# Side-chain requirements of an antibody interface with an HK97 gp10 family phage protein

The target is an HK97 gp10 family phage protein from the Terrabacteria group, possibly a single domain of it. Its binding site consists mainly of strands and loops that mix aromatic and charged side chains. The binder is an antibody Fv. All structures and binding outcomes here are computed, and none has been tested by experiment.

Target sequence: MMKVDVRNVMKRAHELARQMEGDYKARMALALRQAWAEAKAPKRVLLTVRHQPSGGREWVARIVGRHPKYHFEREFLAPLARDWSSSGKTGYTTFALEEDGIYEVNEPYVGRRFVEVRAGRQYEIAVADVAAKIA

Starting design: VH: QVQLVQSGAEVKKPGASVKVSCKASGYTFPDLLIHWVRQAPGQGLEWMGWILPSIGRTNYAQKVQGRVTMTADTSTSTAYMDLRSLRSDDTAVYYCARNQGNIRMAVWGQGTTVTVSS VL: DIVMTQTPLSLSVTPGQPASISCKSSQSLEDEPGPIELYWYLQKPGQPPQLLIYEVSNRFSGVPDRFSGSGSGTDFTLKISRVEAEDVGIYYCMQNLYNLYTFGQGTKVEIK

Co-folded model of the target and the binder:
Amino acid sequence: MMKVDVRNVMKRAHELARQMEGDYKARMALALRQAWAEAKAPKRVLLTVRHQPSGGREWVARIVGRHPKYHFEREFLAPLARDWSSSGKTGYTTFALEEDGIYEVNEPYVGRRFVEVRAGRQYEIAVADVAAKIA
Amino acid sequence: QVQLVQSGAEVKKPGASVKVSCKASGYTFPDLLIHWVRQAPGQGLEWMGWILPSIGRTNYAQKVQGRVTMTADTSTSTAYMDLRSLRSDDTAVYYCARNQGNIRMAVWGQGTTVTVSS
Amino acid sequence: DIVMTQTPLSLSVTPGQPASISCKSSQSLEDEPGPIELYWYLQKPGQPPQLLIYEVSNRFSGVPDRFSGSGSGTDFTLKISRVEAEDVGIYYCMQNLYNLYTFGQGTKVEIK
């Protein structure tokens, strides 16, 4: 769980209150509730991967267990967004990592890497540590 | 036709560093992985890591992690491998190799002999 | 790390005869969405390695059709249908399942 910075919450509350109408005390009470809700909300983790089909297909999968043939059991993610060139030969594809857990990323030309998502943050993780964490 | 031309032989003492260069010609340098592979005398091939020159991303073998730095200069189409804290068992021929598309290590440099002796 | 084990470590072949080299991985190289990344290289005396076979069975450009590769799972084979003098050297298999590359220990091929 990320630590909440109370200074940033108070700053945000004052920003919100300036945009409201009515009694100052009432505006500030509402703004504080909203600022705290924003600070406690999980951040959506986005992962942008190079799109270049000449180097293989980009994809992201959540690792949900072991697979007897393919080593990891994978749930492949649908792309959230595509920012591709008009020819479709270059660009970027964005995926939303919506759950805590381990994800596998395939990047054109480069190959595999692994990412762990914890409490709305992503961390690169070695394949040896993935195997240890997936029982 | 693409060639990889490496820098010349080096003789070093234990504890020193060596920087080997690998110059590419005849292709777009930034889009392809450049690998470094070494071969101790009378021994097999050992992969050391790769660099993607376009963004400077690297991936190192665990055995050399912490002692190796791979870099690239796209303006000169040259990759570099810097190995620090040399030991006698780092004596080897060091090769650079590049992918051809998704085909791994398809083109190899001529090799650079690095001798580490006290 | 995935260990690649080659057999035999050396072999002596009469010109014109077939040769076969085995490469076994410590774990399956099967991968769900991608090809099996198993490669064969030849290092002729005094030369850098050169690519022969990529992704188990595909000959690289300029490689004679007497070279063929096969296999799946943990067991892979390089075959030379008729060995020629220019085929002498050390043959290596190599894998890239998780972007951590490893080579077999090599098989020296000599002419009798």

Binder residues are marked heavy or light and numbered sequentially along each chain, without an antibody numbering scheme. Each mutant is made from, and compared with, the best design so far, called the working design.

## Contacts around target Y109, V110 and R50

Heavy L33, in CDR-H1, rests against target V110. The replacement heavy L33Y is predicted to weaken binding greatly. The mutant cannot be placed reliably on the target, perhaps because an aromatic ring is too bulky for the space that leucine fills.

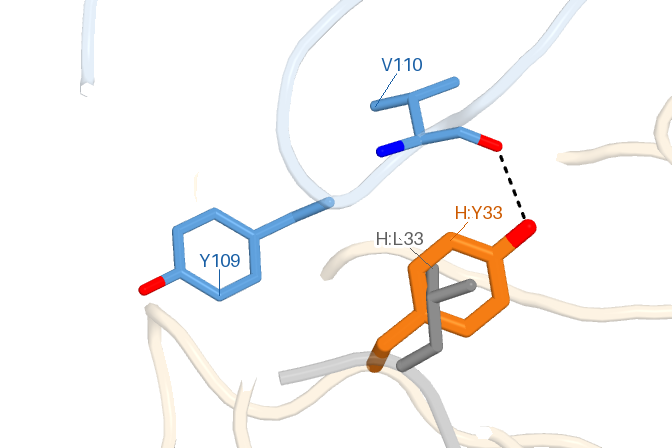
Heavy L33Y is shown beside target Y109 and V110, with the old side chain gray, the new one orange and target residues blue. These views use one predicted model apiece and draw its polar contacts as dashes; the text follows the consensus of the predictions, so the two can differ.

Light N99H alters a CDR-L3 asparagine that hydrogen-bonds to the backbone of target V110 and R112. Its predicted affinity comes out far behind that of the working design. No dependable binding geometry emerges, and the larger histidine probably cannot reproduce the amide's two bonds.

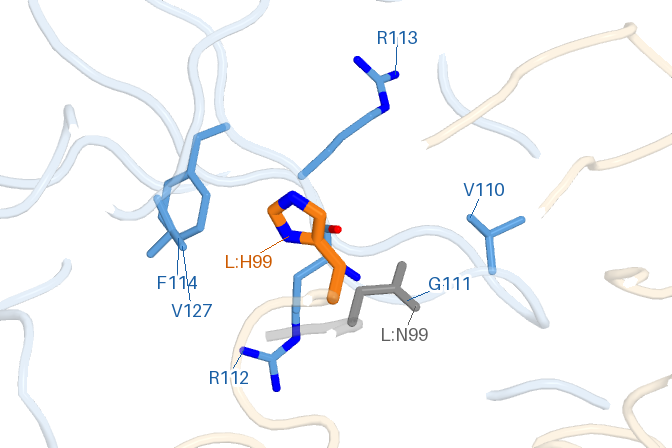
Light N99H is shown with target V110 to F114 and V127.

Heavy L33R/R104G changes both the leucine against target V110 and a CDR-H3 arginine that hydrogen-bonds to the backbone of target Y109. The pair is predicted to underperform the working design by a wide margin, and its placement is uncertain. A charge beside valine and the loss of a hydrogen bond could both be costly, but their effects cannot be separated.

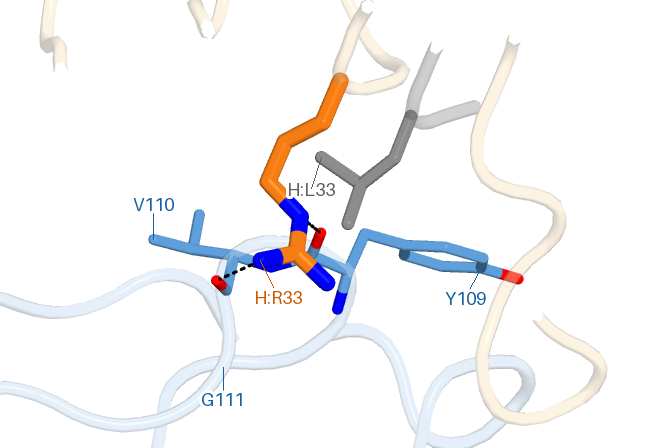
Heavy L33R is shown with target Y109, V110 and G111.

Heavy D31N modifies a residue that forms a salt bridge with target R50, and predicted affinity holds steady. Asparagine hydrogen-bonds to the same arginine, suggesting that a neutral polar partner suffices. The starting sequence remains the working design.

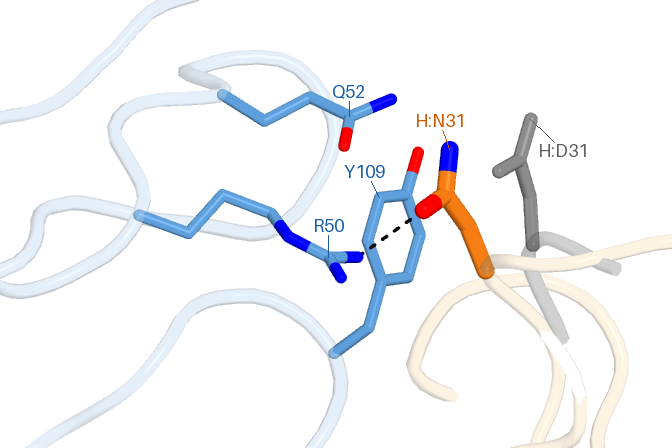
Heavy D31N is shown with target R50, Q52 and Y109.

## The light-chain loops and the target's aromatic residues

Light Y98 lies against target F72, F114 and V127. If light Y98G is made, the working design is expected to remain much the better binder. The mutant has no reliable modelled position, plausibly because glycine leaves this hydrophobic patch uncovered.

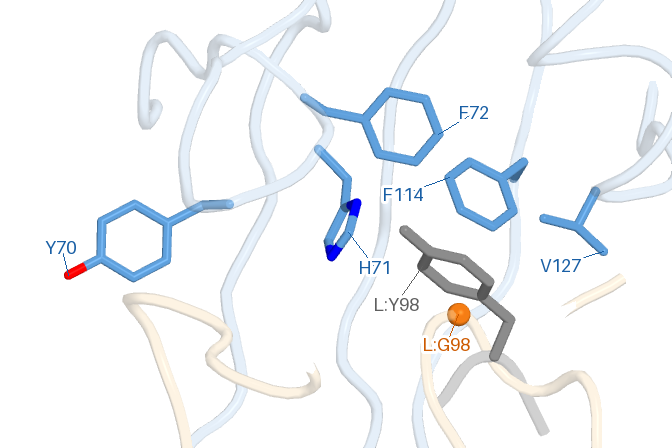
Light Y98G is shown with target Y70, H71, F72, F114 and V127.

Its neighbour, light L97, only grazes target H71 and R112. With light L97G, the modelled binder appears to hold the target less tightly, and its orientation is unresolved. Such faint contacts hardly explain the loss, although glycine may loosen the loop that presents light Y98 and N99.

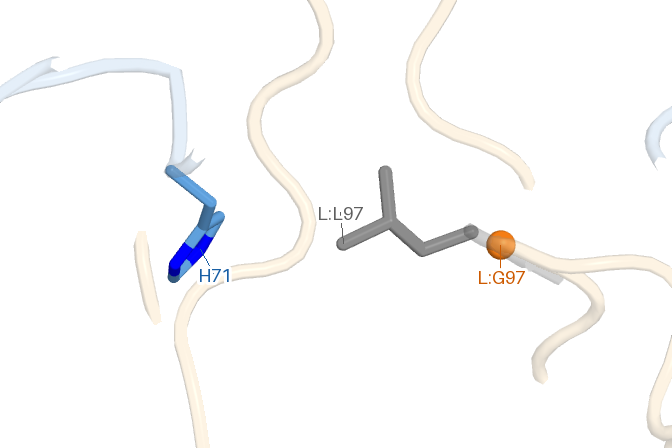
Light L97G is shown beside target H71.

Light P33, in CDR-L1, sits against target W59 and F76. The replacement light P33D strengthens predicted binding and enters the working design. The aspartate forms a salt bridge with target R57, lies against and hydrogen-bonds to target W59, and makes a backbone hydrogen bond with target R112. Meanwhile, the salt bridge to target R74 passes from light D31 to light E32. An acid seems to suit this arginine-rich surface by engaging polar groups that proline cannot.

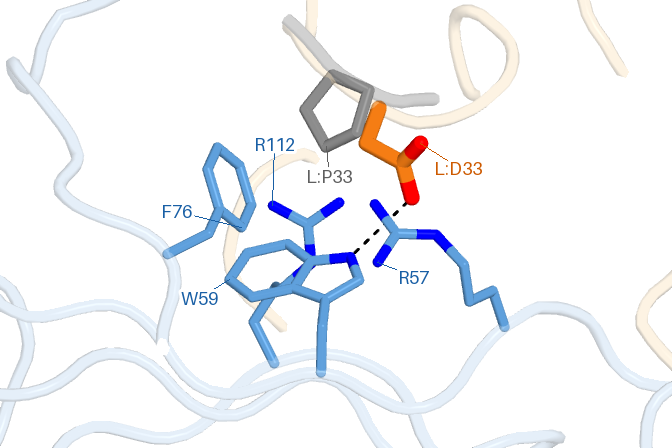
Light P33D is shown with target R57, W59, F76 and R112.

## Polar contacts of CDR-H2 and CDR-H3

The next mutant combines heavy R57H/light E30P. Heavy R57 forms a salt bridge with target E107 while lying near the like-charged target R113, and light E30 now only brushes target K69, Y70 and H71. Computed affinity falls far behind that of the working design, with no trustworthy arrangement of the complex. Loss of the salt bridge, a proline constraint on CDR-L1, or both could be responsible.

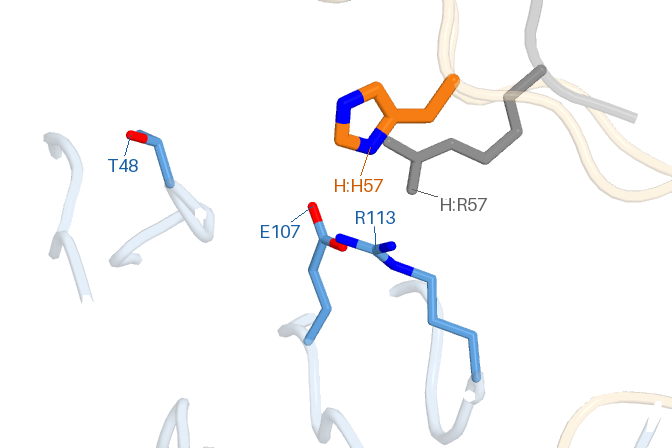
Heavy R57H is shown with target T48, E107 and R113.

Heavy N102D replaces an asparagine that hydrogen-bonds to the backbone of target G55 and rests on target G55 and Y109. The mutant is predicted to underperform the working design severely. Aspartate keeps only a marginal contact with target G55, and light D33 loses its backbone bond to target R112. The position probably needs a hydrogen-bond donor, which the carboxylate lacks.

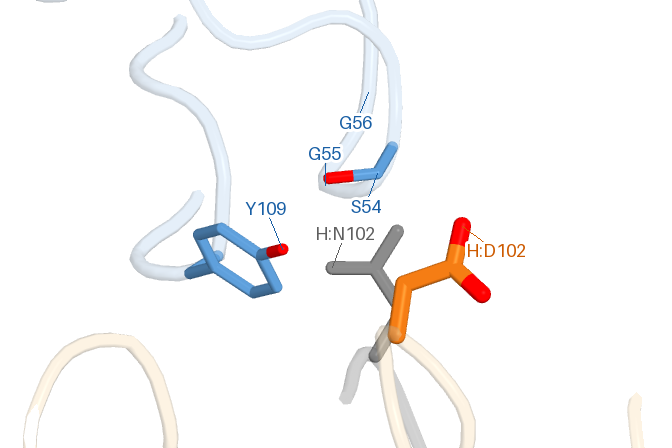
Heavy N102D is shown with target S54, G55, G56 and Y109.

## The hydrophobic patch beneath CDR-L3

Light Y98F removes the hydroxyl from a ring that now contacts target H71, F72, F114 and V127. Predicted affinity rises, and the replacement is carried forward. Phenylalanine keeps the same partners, while light E30 settles against target K69 and Y70. The ring's unchanged contacts do not explain the gain, but a largely nonpolar patch may accommodate it more easily without the hydroxyl.

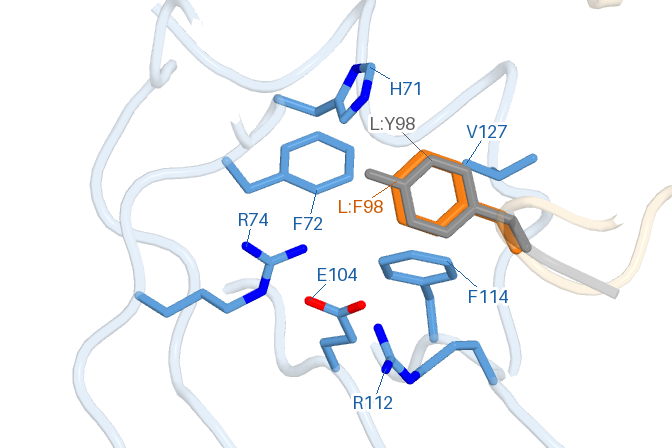
Light Y98F is shown among target residues including H71, F72, F114 and V127.

## The heavy-chain loops around target Y109

Heavy L32 leans on target Y109. If heavy L32M is introduced, the mutant is expected to match the working design, which stays unchanged. Methionine makes no persistent contact with the target, so the leucine's contact appears to contribute little.

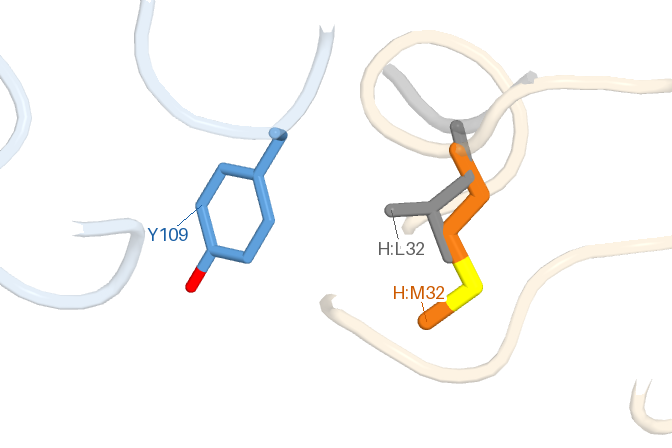
Heavy L32M is shown beside target Y109.

Heavy R104 hydrogen-bonds to the backbone of target Y109. With heavy R104H, the binder is predicted to bind less tightly. Histidine has no stable target contact, heavy L33 no longer rests on target V110, and light D33 loses its backbone bond to target R112. The shorter side chain probably cannot reach the backbone, which may unsettle other parts of the interface.

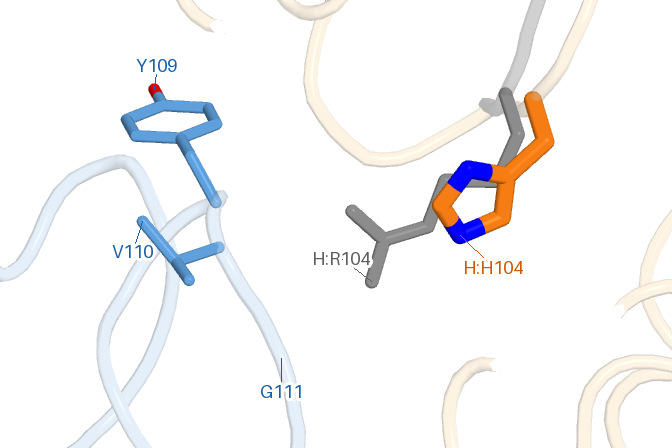
Heavy R104H is shown with target Y109, V110 and G111.

Heavy N99Q/Q100E changes adjacent CDR-H3 residues, of which the first just skims target Y109 and the second has no lasting target contact. The pair strengthens predicted binding and joins the working design. Heavy Q99 hydrogen-bonds to the backbone of target Y109, while heavy E100 remains unengaged. Heavy D31 gains a backbone hydrogen bond with target R50, and heavy N102 shifts its bond from the backbone of target G55 to that of S54. Glutamine's extra reach is a plausible explanation, but neither replacement is tested alone.

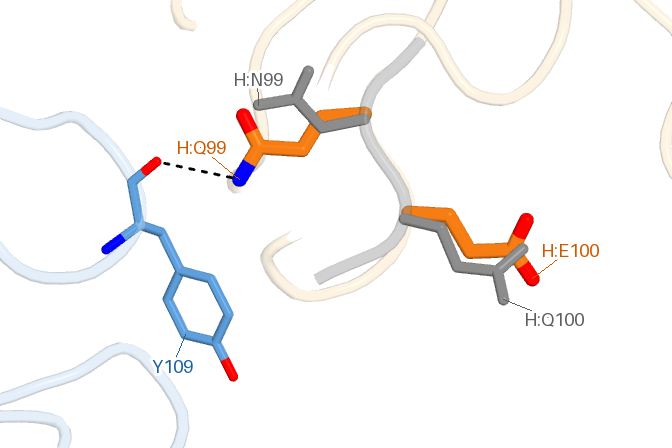
Heavy N99Q/Q100E is shown beside target Y109.

Heavy L32P again replaces the leucine that leans on target Y109. Its predicted affinity comes out about even with the working design, which keeps leucine. Proline has no persistent target contact, heavy D31 loses its backbone bond to target R50, and the bond from heavy N102 returns to target G55. As with methionine, the contact at this position seems dispensable.

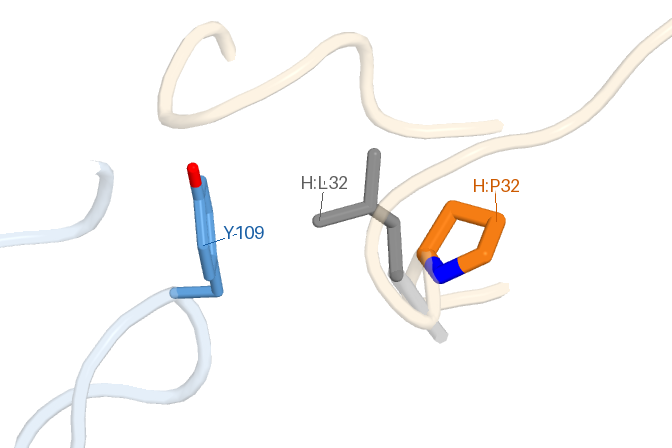
Heavy L32P is shown beside target Y109.

## The interface as a whole

The best design carries light P33D/Y98F and heavy N99Q/Q100E. It is predicted to bind far better than the starting design, and its interface is modelled with confidence.

Final design: VH: QVQLVQSGAEVKKPGASVKVSCKASGYTFPDLLIHWVRQAPGQGLEWMGWILPSIGRTNYAQKVQGRVTMTADTSTSTAYMDLRSLRSDDTAVYYCARQEGNIRMAVWGQGTTVTVSS VL: DIVMTQTPLSLSVTPGQPASISCKSSQSLEDEDGPIELYWYLQKPGQPPQLLIYEVSNRFSGVPDRFSGSGSGTDFTLKISRVEAEDVGIYYCMQNLFNLYTFGQGTKVEIK

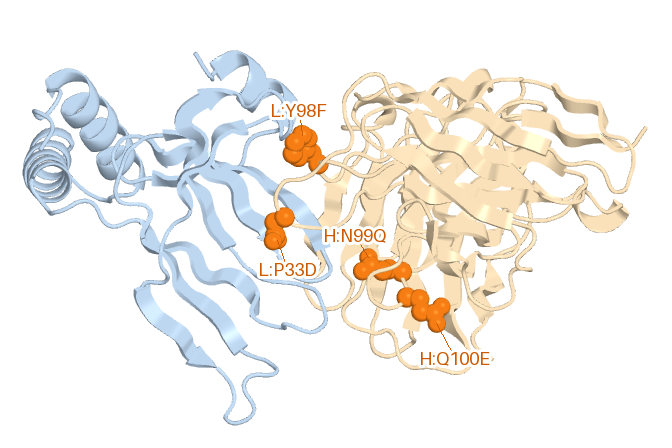
The final complex is shown with the target pale blue, the binder pale orange and side chains that differ from the start as orange spheres.

In the light chain, the predictions favor an aromatic ring at position 98 against target F72, F114 and V127, with phenylalanine ahead of tyrosine. They also favor aspartate at light 33, facing target R57 and W59, and asparagine at light 99 for the backbone of target V110 and R112.

In the heavy chain, they favor leucine at position 33 against target V110, together with side chains that can hydrogen-bond to the target backbone: asparagine at 102, arginine at 104, and glutamine at 99 as tested alongside glutamate at 100. Heavy 31 accepts an acid or its amide, and heavy 32 tolerates methionine or proline.

The predictions argue against glycine at light 97 or 98, tyrosine at heavy 33, an acid at heavy 102, and histidine at light 99 or heavy 104. Heavy L33R/R104G and heavy R57H/light E30P are disfavored as pairs. Overall, the modelled target prefers nonpolar side chains on its hydrophobic patches, acids near the arginines facing CDR-L1, and hydrogen-bonding groups of suitable reach along its exposed backbone.